# Fitting a helix and a strand against a bacterial ACT domain

The starting design was a 77-residue minibinder that laid one helix and one strand against its target, a bacterial ACT domain-containing protein. Every structure and every verdict on binding here came from computation, not measurement.

Target sequence: MKRIEVISLNRIGLVREISNVIRRLNGNIITHTANVVTDEKNTYVSHFTADINFAASSENEAVSRRLRRIKNVRQVIVTDL

Starting design: MTYAEAIPINLEDIYFMLKDFLEYNPPYVFIQISNGKPTDKSVEKVIKKYKKEFKKLEKLWKKKGKTLIVKFIKIKN

Predicted structure:
């Protein structure tokens, strides 16, 4: 099981694009936490955190690279649980 | 975009994600949604609407033999 954290500019459709990447990688969401906060420049930043079961062939960096391709993503953290 | 506006956008996205995942996800999903203090009544109305919609989704998941738990929590600014 992996934890993903996607930090990005908040916008319409962001969560849907993240979930589409997860689905294409055959990931199943077990838990999800969603927060929207302001950064030091008063910009709204989305924090998408989820614990996900991926297919056994999924590598952390491969998952991270696919998520970083999403527009306005600032940071992706993928850790094994 | 104000904090209050951001919350309604996230709620709609999460709702459709969970509706889509009913067909594909494993039998147990736990969701935590943080919301700040709404700044106007239209945002409070949207939050109240989606609290009801998530309860309906929890029931639909249960009918399919699956468990969805959605909790709204407060996070201090």
């Amino acid at each position: 099981m992996k934890r993903i954290e996607v930090i990005s500019l908040n916008r319409i459709g962001l969560v849907r694009e993240i979930s589409n990447v997860i689905r294409r990688l055959n990931g199943n969401i077990i838990t999800h936490t969603a927060n929207v906060v302001t950064d030091e420049k008063n910009t709204y930043v989305s924090h998408f955190t989820a614990d996900i079961n991926f297919a056994a062939s999924s590598e952390n960096e491969a998952v991270s690279r696919r998520l970083r391709r999403i527009k306005n993503v600032r940071q992706v953290i993928v850790t094994d649980l | 975009m104000t904090y209050a506006e951001a919350i309604p956008i996230n709620l709609e996205d999460i709702y459709f994600m969970l509706k889509d995942f009913l067909e594909y996800n494993p039998p147990y999903v736990f969701i935590q949604i943080s919301n700040g203090k709404p700044t106007d009544k239209s945002v409070e109305k949207v939050i109240k609407k989606y609290k009801k919609e998530f309860k309906k989704l929890e029931k639909l998941w249960k009918k399919k033999g699956k468990t969805l738990i959605v909790k709204f929590i407060k996070i201090k600014n």

The binder's first strand paired with the target's Ile30, His32 and Ala34 through backbone hydrogen bonds. Alongside it, the binder's first helix set Asp13 against the backbone of target Gly13 and Val15, and Met17 among target Val15, Ser19, Ile29, His32 and Phe48. Near the binder's N-terminus, Met1, Tyr3 and Ala6 gathered around target Tyr44.

Each round made several substitutions in the best design so far, and they were carried forward only if the prediction improved.

## The helix face and the paired strand

In round 1, the predicted effect of A6S/D13I/V29Y on binding was strongly unfavorable. The variant could not be placed reliably, leaving only the old contacts as clues. Binder Asp13 had hydrogen-bonded to the backbone where a target helix begins, a site that typically welcomes a negative charge. Isoleucine cannot accept those bonds with its side chain, which may explain part of the loss.

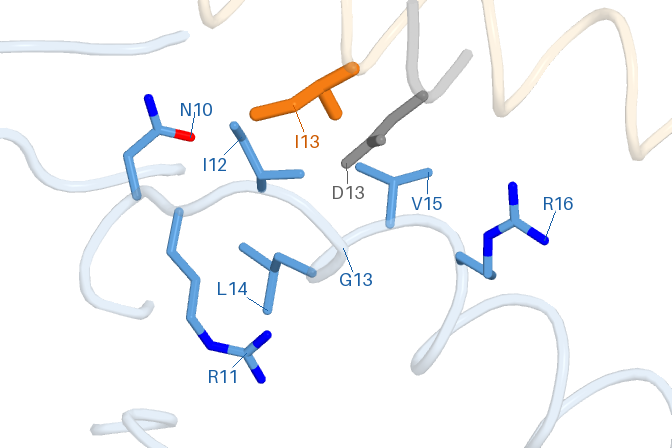
D13I beside target Asn10 through Arg16, with the old side chain in gray, the new one in orange and target residues in blue. The close-ups each come from a single predicted structure, whose polar contacts are dashed; a bond that most other predictions lack is treated as absent in the text.

With N10D/M17H/I75L in round 2, predicted binding weakened sharply, and no dependable complex emerged. Binder Asn10 and Ile75 had only grazed the target, whereas Met17 had nestled against target Val15, Ile29 and Phe48. A polar, rigid histidine ring probably suited that greasy patch poorly.

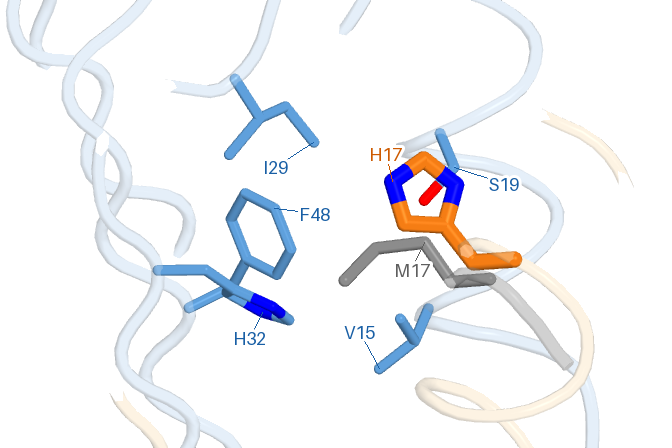
M17H among target Val15, Ser19, Ile29, His32 and Phe48.

After T2M/N10Q/I33W in round 3, the binder was predicted to hold the target more loosely than the starting design did. All three positions had made only glancing contact, and the new arrangement was uncertain. Tryptophan may have crowded the binder's strand, but the contacts offered no clear explanation.

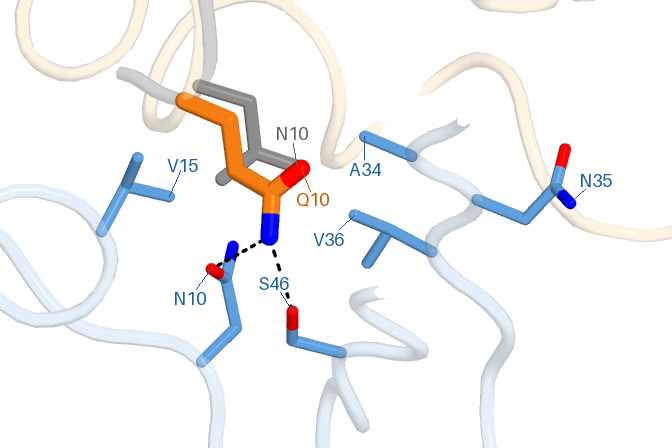
Binder N10Q near target Asn10, Val15, Ala34, Asn35 and Val36.

Round 4 brought M1Q/F30L/I31T/G36Y, and the computed effect on binding was favorable. Binder Gln1 still rested on target Tyr44 and added a hydrogen bond to the backbone of target Asn10, something an amide side chain is well suited to. On the binder's strand, Leu30 and Thr31 kept their predecessors' contacts, while Tyr36 made no lasting contact.

Elsewhere, binder Ile9 gained packing against target Arg11, and binder Ile14 against target His32, though binder Asp20 lost its salt bridge to target Arg23. No single substitution could take the credit, and all four were carried forward as the best design so far.

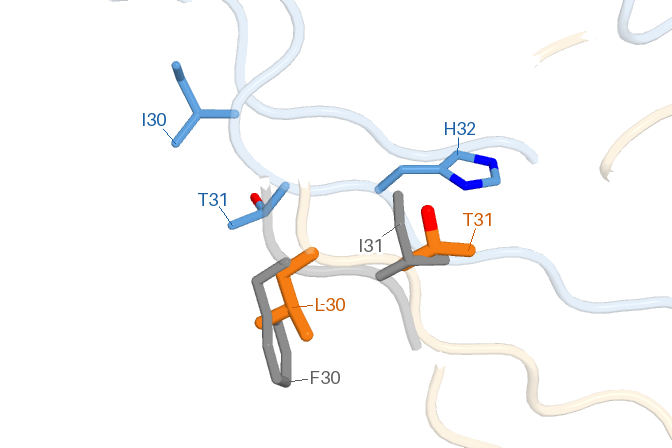
F30L and I31T opposite target Ile30, Thr31 and His32.

## Around target Tyr44 and the Asn10 loop

With Q1M/Y3K/M17F/N25G in round 5, modelled binding fell steeply, and the binder found no convincing position. Methionine removed the amide of binder Gln1, and lysine replaced the ring that had leaned on target Tyr44. Phenylalanine at helix position 17 was still hydrophobic, but perhaps too broad and stiff for the space methionine had occupied.

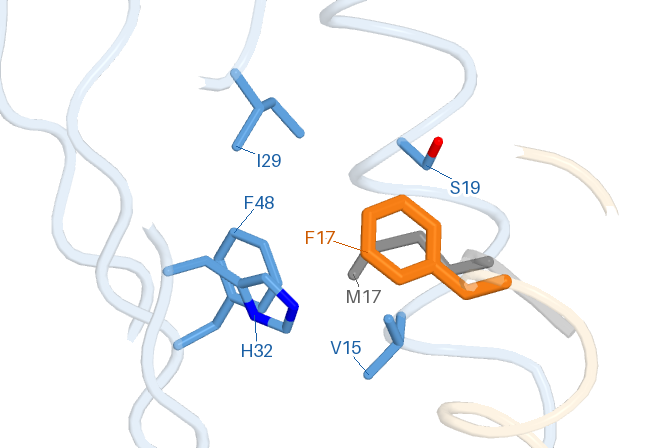
M17F among target Val15, Ser19, Ile29, His32 and Phe48.

After Q1M/T2S/L30Y/I33T in round 6, the expected grip was far looser than that of the best design so far. There was no trustworthy structure to inspect. Binder Leu30 had paired with the target strand and lain against target Thr31. Tyrosine can make the same backbone bonds, so any harm it did may have come from its bulk, though the loss of Gln1 or the more polar residue at 33 could also have mattered.

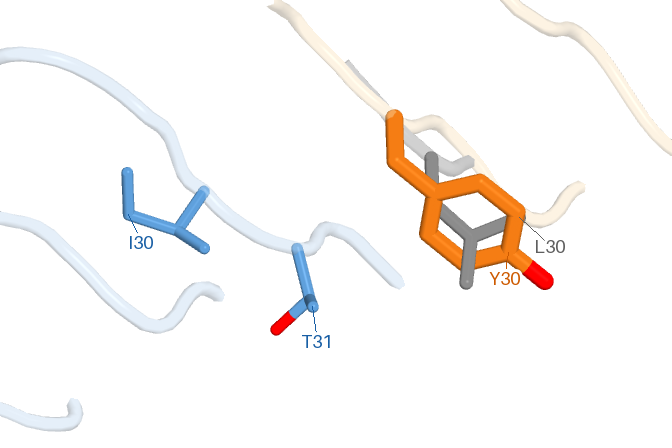
L30Y beside target Ile30 and Thr31.

For I9S/D13E/M17I/Q32I in round 7, the binding prediction was very unfavorable, and the docking was unresolved. Three contact residues on the binder's helix changed together. Glutamate kept the charge of Asp13, but its extra carbon may have overshot the backbone of target Gly13, Leu14 and Val15. Serine offered less surface to target Arg11 and Ile12, and isoleucine lacked the reach of Met17.

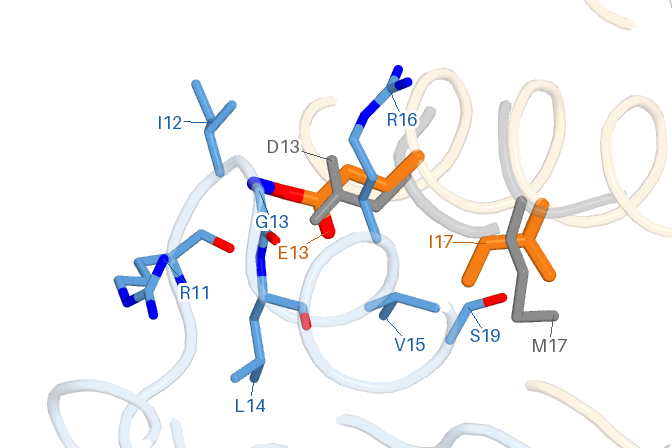
D13E and M17I facing target Arg11 through Arg16 and Ser19.

With Q1T/A6R/D13H in round 8, computed binding became much weaker. Binder His13 touched target Ile12 and Val15 but made none of aspartate's hydrogen bonds, suggesting that merely filling this site was not enough. Binder Arg6 still met target Tyr44 but lacked the backbone bond to target Asn10. Binder Thr1 had no stable contact, and Tyr3 lost its backbone bond to target Tyr44.

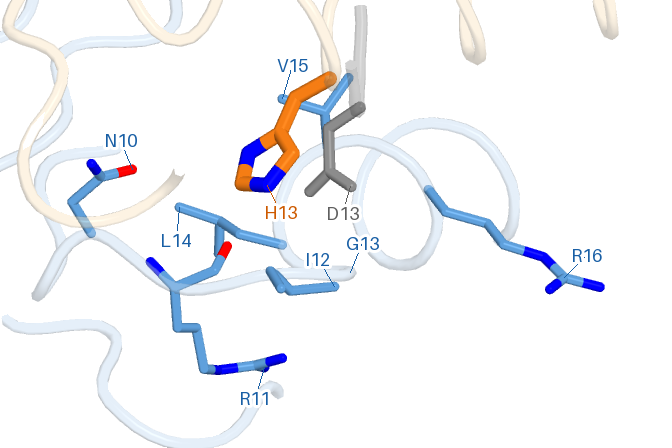
D13H beside target Asn10 through Arg16.

After I9E/I14V/Y28P/Q32F in round 9, the binder was predicted to cling far less tightly than the best design so far, with no settled placement. Glutamate put a charge where binder Ile9 had packed against target Arg11 and Ile12, and valine trimmed a side chain that had reached target Val15, His32 and Ala34. Proline might also have distorted the loop entering the binder's strand.

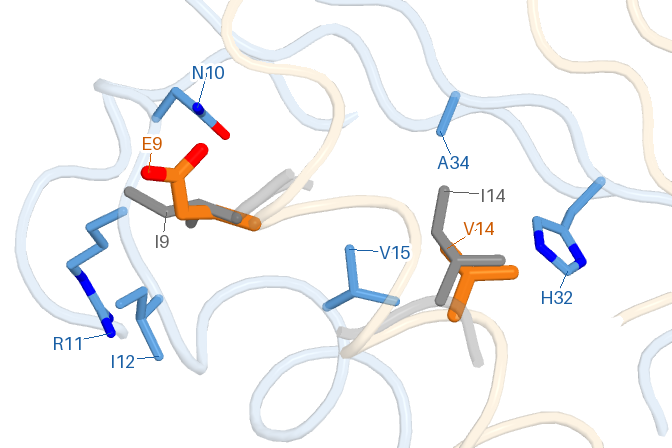
I9E and I14V near target Arg11, Ile12, Val15, His32 and Ala34.

In round 10, the modelled effect of I9Q/P26M/Y28L on binding was heavily unfavorable. The new contacts could not be established. Besides making helix position 9 polar, the variant gave up binder Pro26, which had rested on target Asn28 and may have stiffened the loop before the strand.

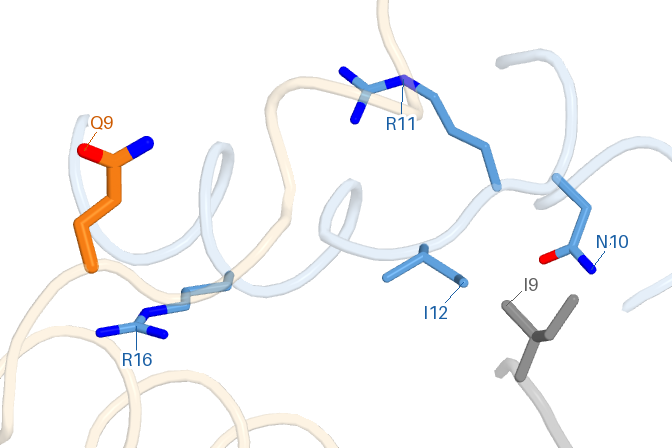
I9Q, laid onto the earlier design's pose, near target Asn10, Arg11, Ile12 and Arg16.

With Y3M/D13L/L30Q in round 11, predicted binding dropped a long way, and no clear binding mode remained. Leucine is shaped much like aspartate but has no carboxylate, so at binder position 13 it would probably leave the start of the target helix without a hydrogen-bond partner. The binder also lost its aromatic ring beside target Tyr44.

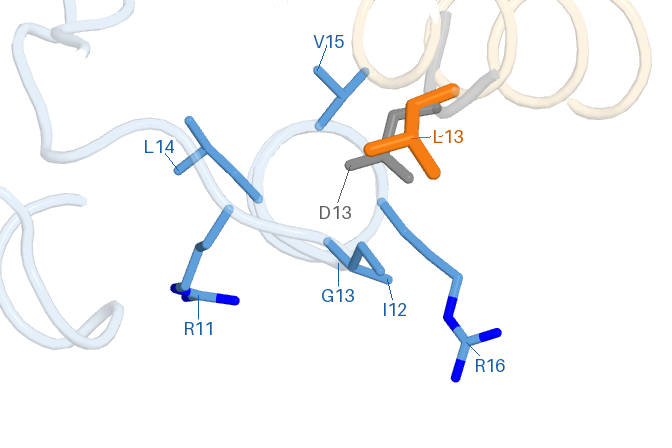
D13L beside target Arg11 through Arg16.

## Along the target strand and the Phe48 patch

After I9Q/L30Q/N35K in round 12, the modelled hold was looser than that of the best design so far. Binder Gln30 kept the backbone pairing but no longer lay against target Thr31. Binder Gln9 kept contact with target Ile12 but lost Arg11, and binder Lys35 only brushed target Asn35. Thinner packing was the likely cost. Since I9Q and L30Q had each appeared in a steeper decline, their companions in rounds 10 and 11 probably contributed there.

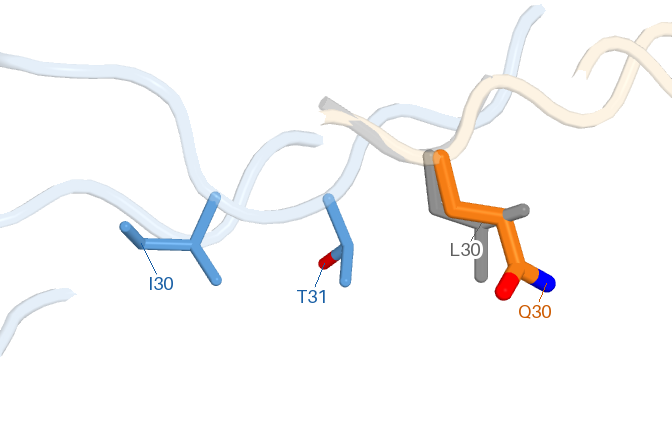
L30Q beside target Ile30 and Thr31.

Round 13 tried Q1M/P26D/L30F, whose predicted effect on binding was markedly unfavorable. The complex could not be modelled with confidence. Met1 and Phe30 had both been accommodated in the starting design, so neither was inherently incompatible. Restoring them may have undone some of the gain from round 4, while aspartate replaced the loop proline that had touched target Asn28.

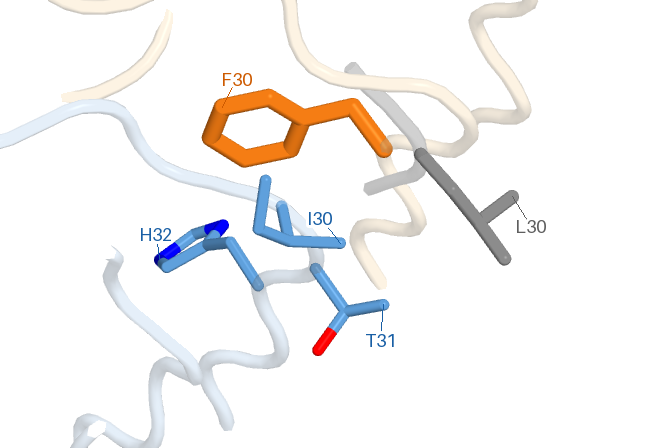
L30F opposite target Ile30, Thr31 and His32.

With M17I/D20E/Q32S in round 14, expected binding weakened greatly. Binder Ile17 touched target Val15 and Arg16 but no longer reached Ser19, His32 or Phe48, as though the shorter, branched chain could not span from the target's helix to its sheet. Binder Glu20 only skimmed target Arg23. Binder Ser32 kept its backbone bonds and added contact with target Thr33, while binder Gln1 lost its packing against target Tyr44.

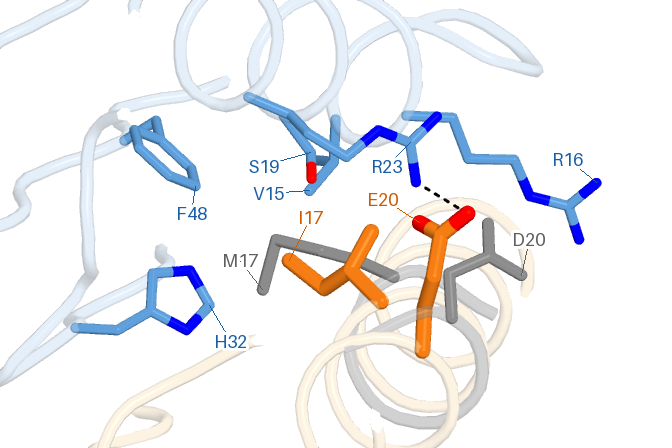
M17I and D20E near target Val15, Arg16, Ser19, Arg23, His32 and Phe48.

After Q1M/N25G/L30F/T31V in round 15, the binder was expected to hold on much more loosely than the best design so far, and its position was uncertain. The reversions at 1 and 30 were shared with round 13. Glycine may also have slackened the binder's loop, and valine removed a hydroxyl beside target His32, but these effects could not be separated.

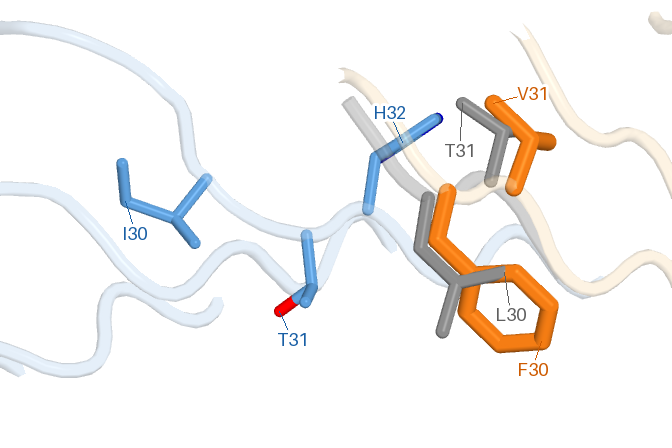
Binder L30F and T31V opposite target Ile30, Thr31 and His32.

In round 16, the computed effect of Y24F/V29T/I33V on binding was strongly favorable. Binder Phe24 and Thr29 made only faint contact, but the strand pairing changed. Where Ile33 had hardly reached the target, binder Val33 formed backbone hydrogen bonds with target His32 and Ala34 and lay against target Thr33. Binder Thr31 took over the bonds to target Ile30 and His32, while binder Leu30 now packed against target Ile29.

In effect, the pairing had slid by one residue. Valine is compact and favors strands, so it may have eased that shift, although it was never tested alone. All three substitutions were carried forward as the best design so far.

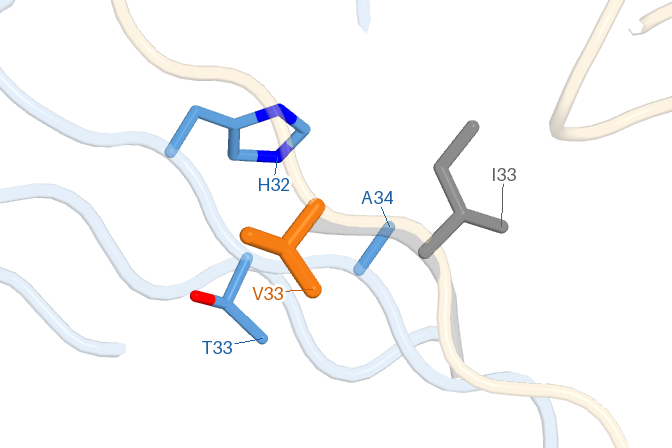
I33V opposite target His32, Thr33 and Ala34.

## The target helix and the rim of the interface

With T2S/Y3F/F21E/V33T in round 17, predicted binding weakened severely. Binder Glu21 gained a hydrogen bond to target Ser19 and a salt bridge to target Arg23, but gave up phenylalanine's packing against those residues and Ile29. Binder Thr33 kept only the backbone pairing with target Ala34. These losses apparently outweighed both the new polar bonds and the wider contact of binder Phe3, which reached target Val36 and Val37.

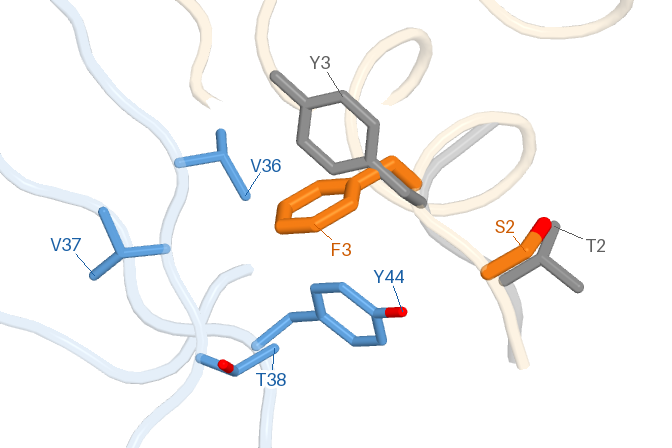
Y3F and T2S near target Val36, Val37, Thr38 and Tyr44.

After Y3I/I14S/V33T/I75E in round 18, the computed grip was far weaker than that of the best design so far, and no reliable arrangement appeared. Serine removed most of the side chain that binder Ile14 had pressed against target Val15 and His32. Threonine at 33 may again have disturbed the pairing, and the ring beside target Tyr44 was gone too.

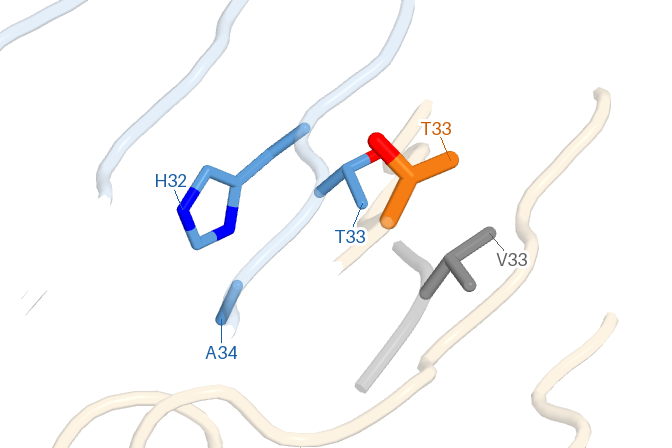
V33T, laid onto the earlier design's pose, opposite target His32, Thr33 and Ala34.

For I9S/F16W/M17L in round 19, the predicted effect on binding was deeply unfavorable. Binder Leu17 kept contact with target Ser19 and His32 but lost Val15 and Phe48, again suggesting that shape mattered as well as hydrophobicity. Binder Ser9 lost contact with target Arg11, and binder Trp16, despite its size, scarcely met target Arg16, where phenylalanine had packed.

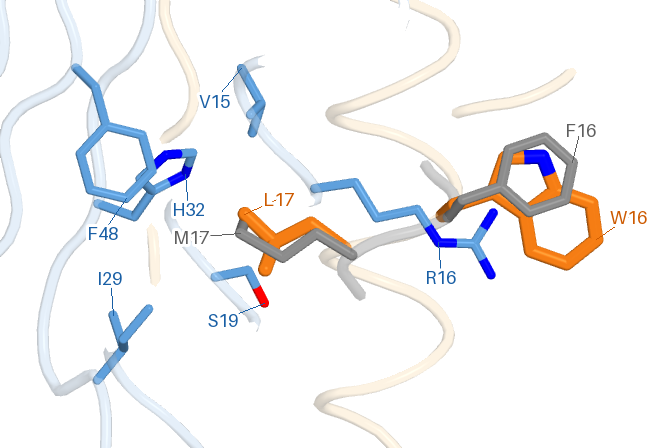
M17L and F16W near target Val15, Arg16, Ser19, Ile29, His32 and Phe48.

## The interface as a whole

The best design overall came from round 16 and combined M1Q/F30L/I31T/G36Y with Y24F/V29T/I33V. It was predicted to bind far better than the starting design, through a confidently modelled interface.

Final design: QTYAEAIPINLEDIYFMLKDFLEFNPPYTLTQVSNYKPTDKSVEKVIKKYKKEFKKLEKLWKKKGKTLIVKFIKIKN

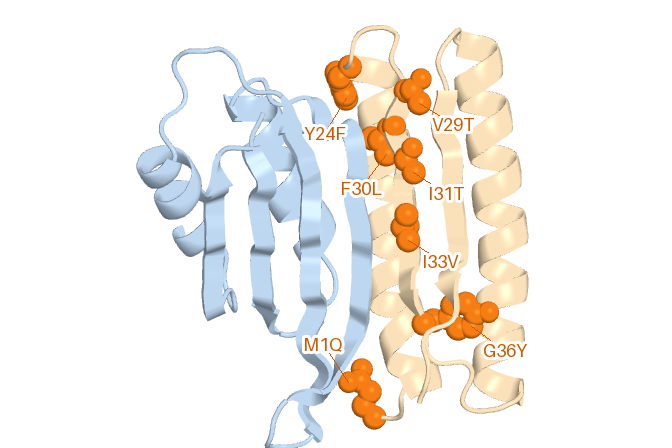
The final complex, with the target in pale blue, the binder in pale orange and side chains that differ from the start as orange spheres.

Because substitutions always came in groups, the preferences at single positions remain inferences. On the binder's helix, the predictions favored a short carboxylate, Asp13, for the backbone of target Gly13, Leu14 and Val15. They also favored a long, flexible, hydrophobic Met17, reaching from target Val15 across to His32 and Phe48. Every variant that replaced either fared far worse, even with close relatives such as glutamate at 13 or leucine at 17. Binder Ile9, Ile14, Phe16 and Phe21 supplied the surrounding nonpolar packing, while Gln1, Tyr3 and a small Ala6 met target Tyr44.

On the binder's strand, the predictions favored backbone pairing through Thr31, Val33 and Asn35, with Leu30 against target Ile29. They disfavored variants that put an aromatic ring back at 30, placed threonine or tryptophan at 33, replaced Pro26, or made positions 9, 14 or 21 polar. The preferred binder kept its strand paired and its hydrophobic helix face intact, with an aspartate at the start of the target's helix.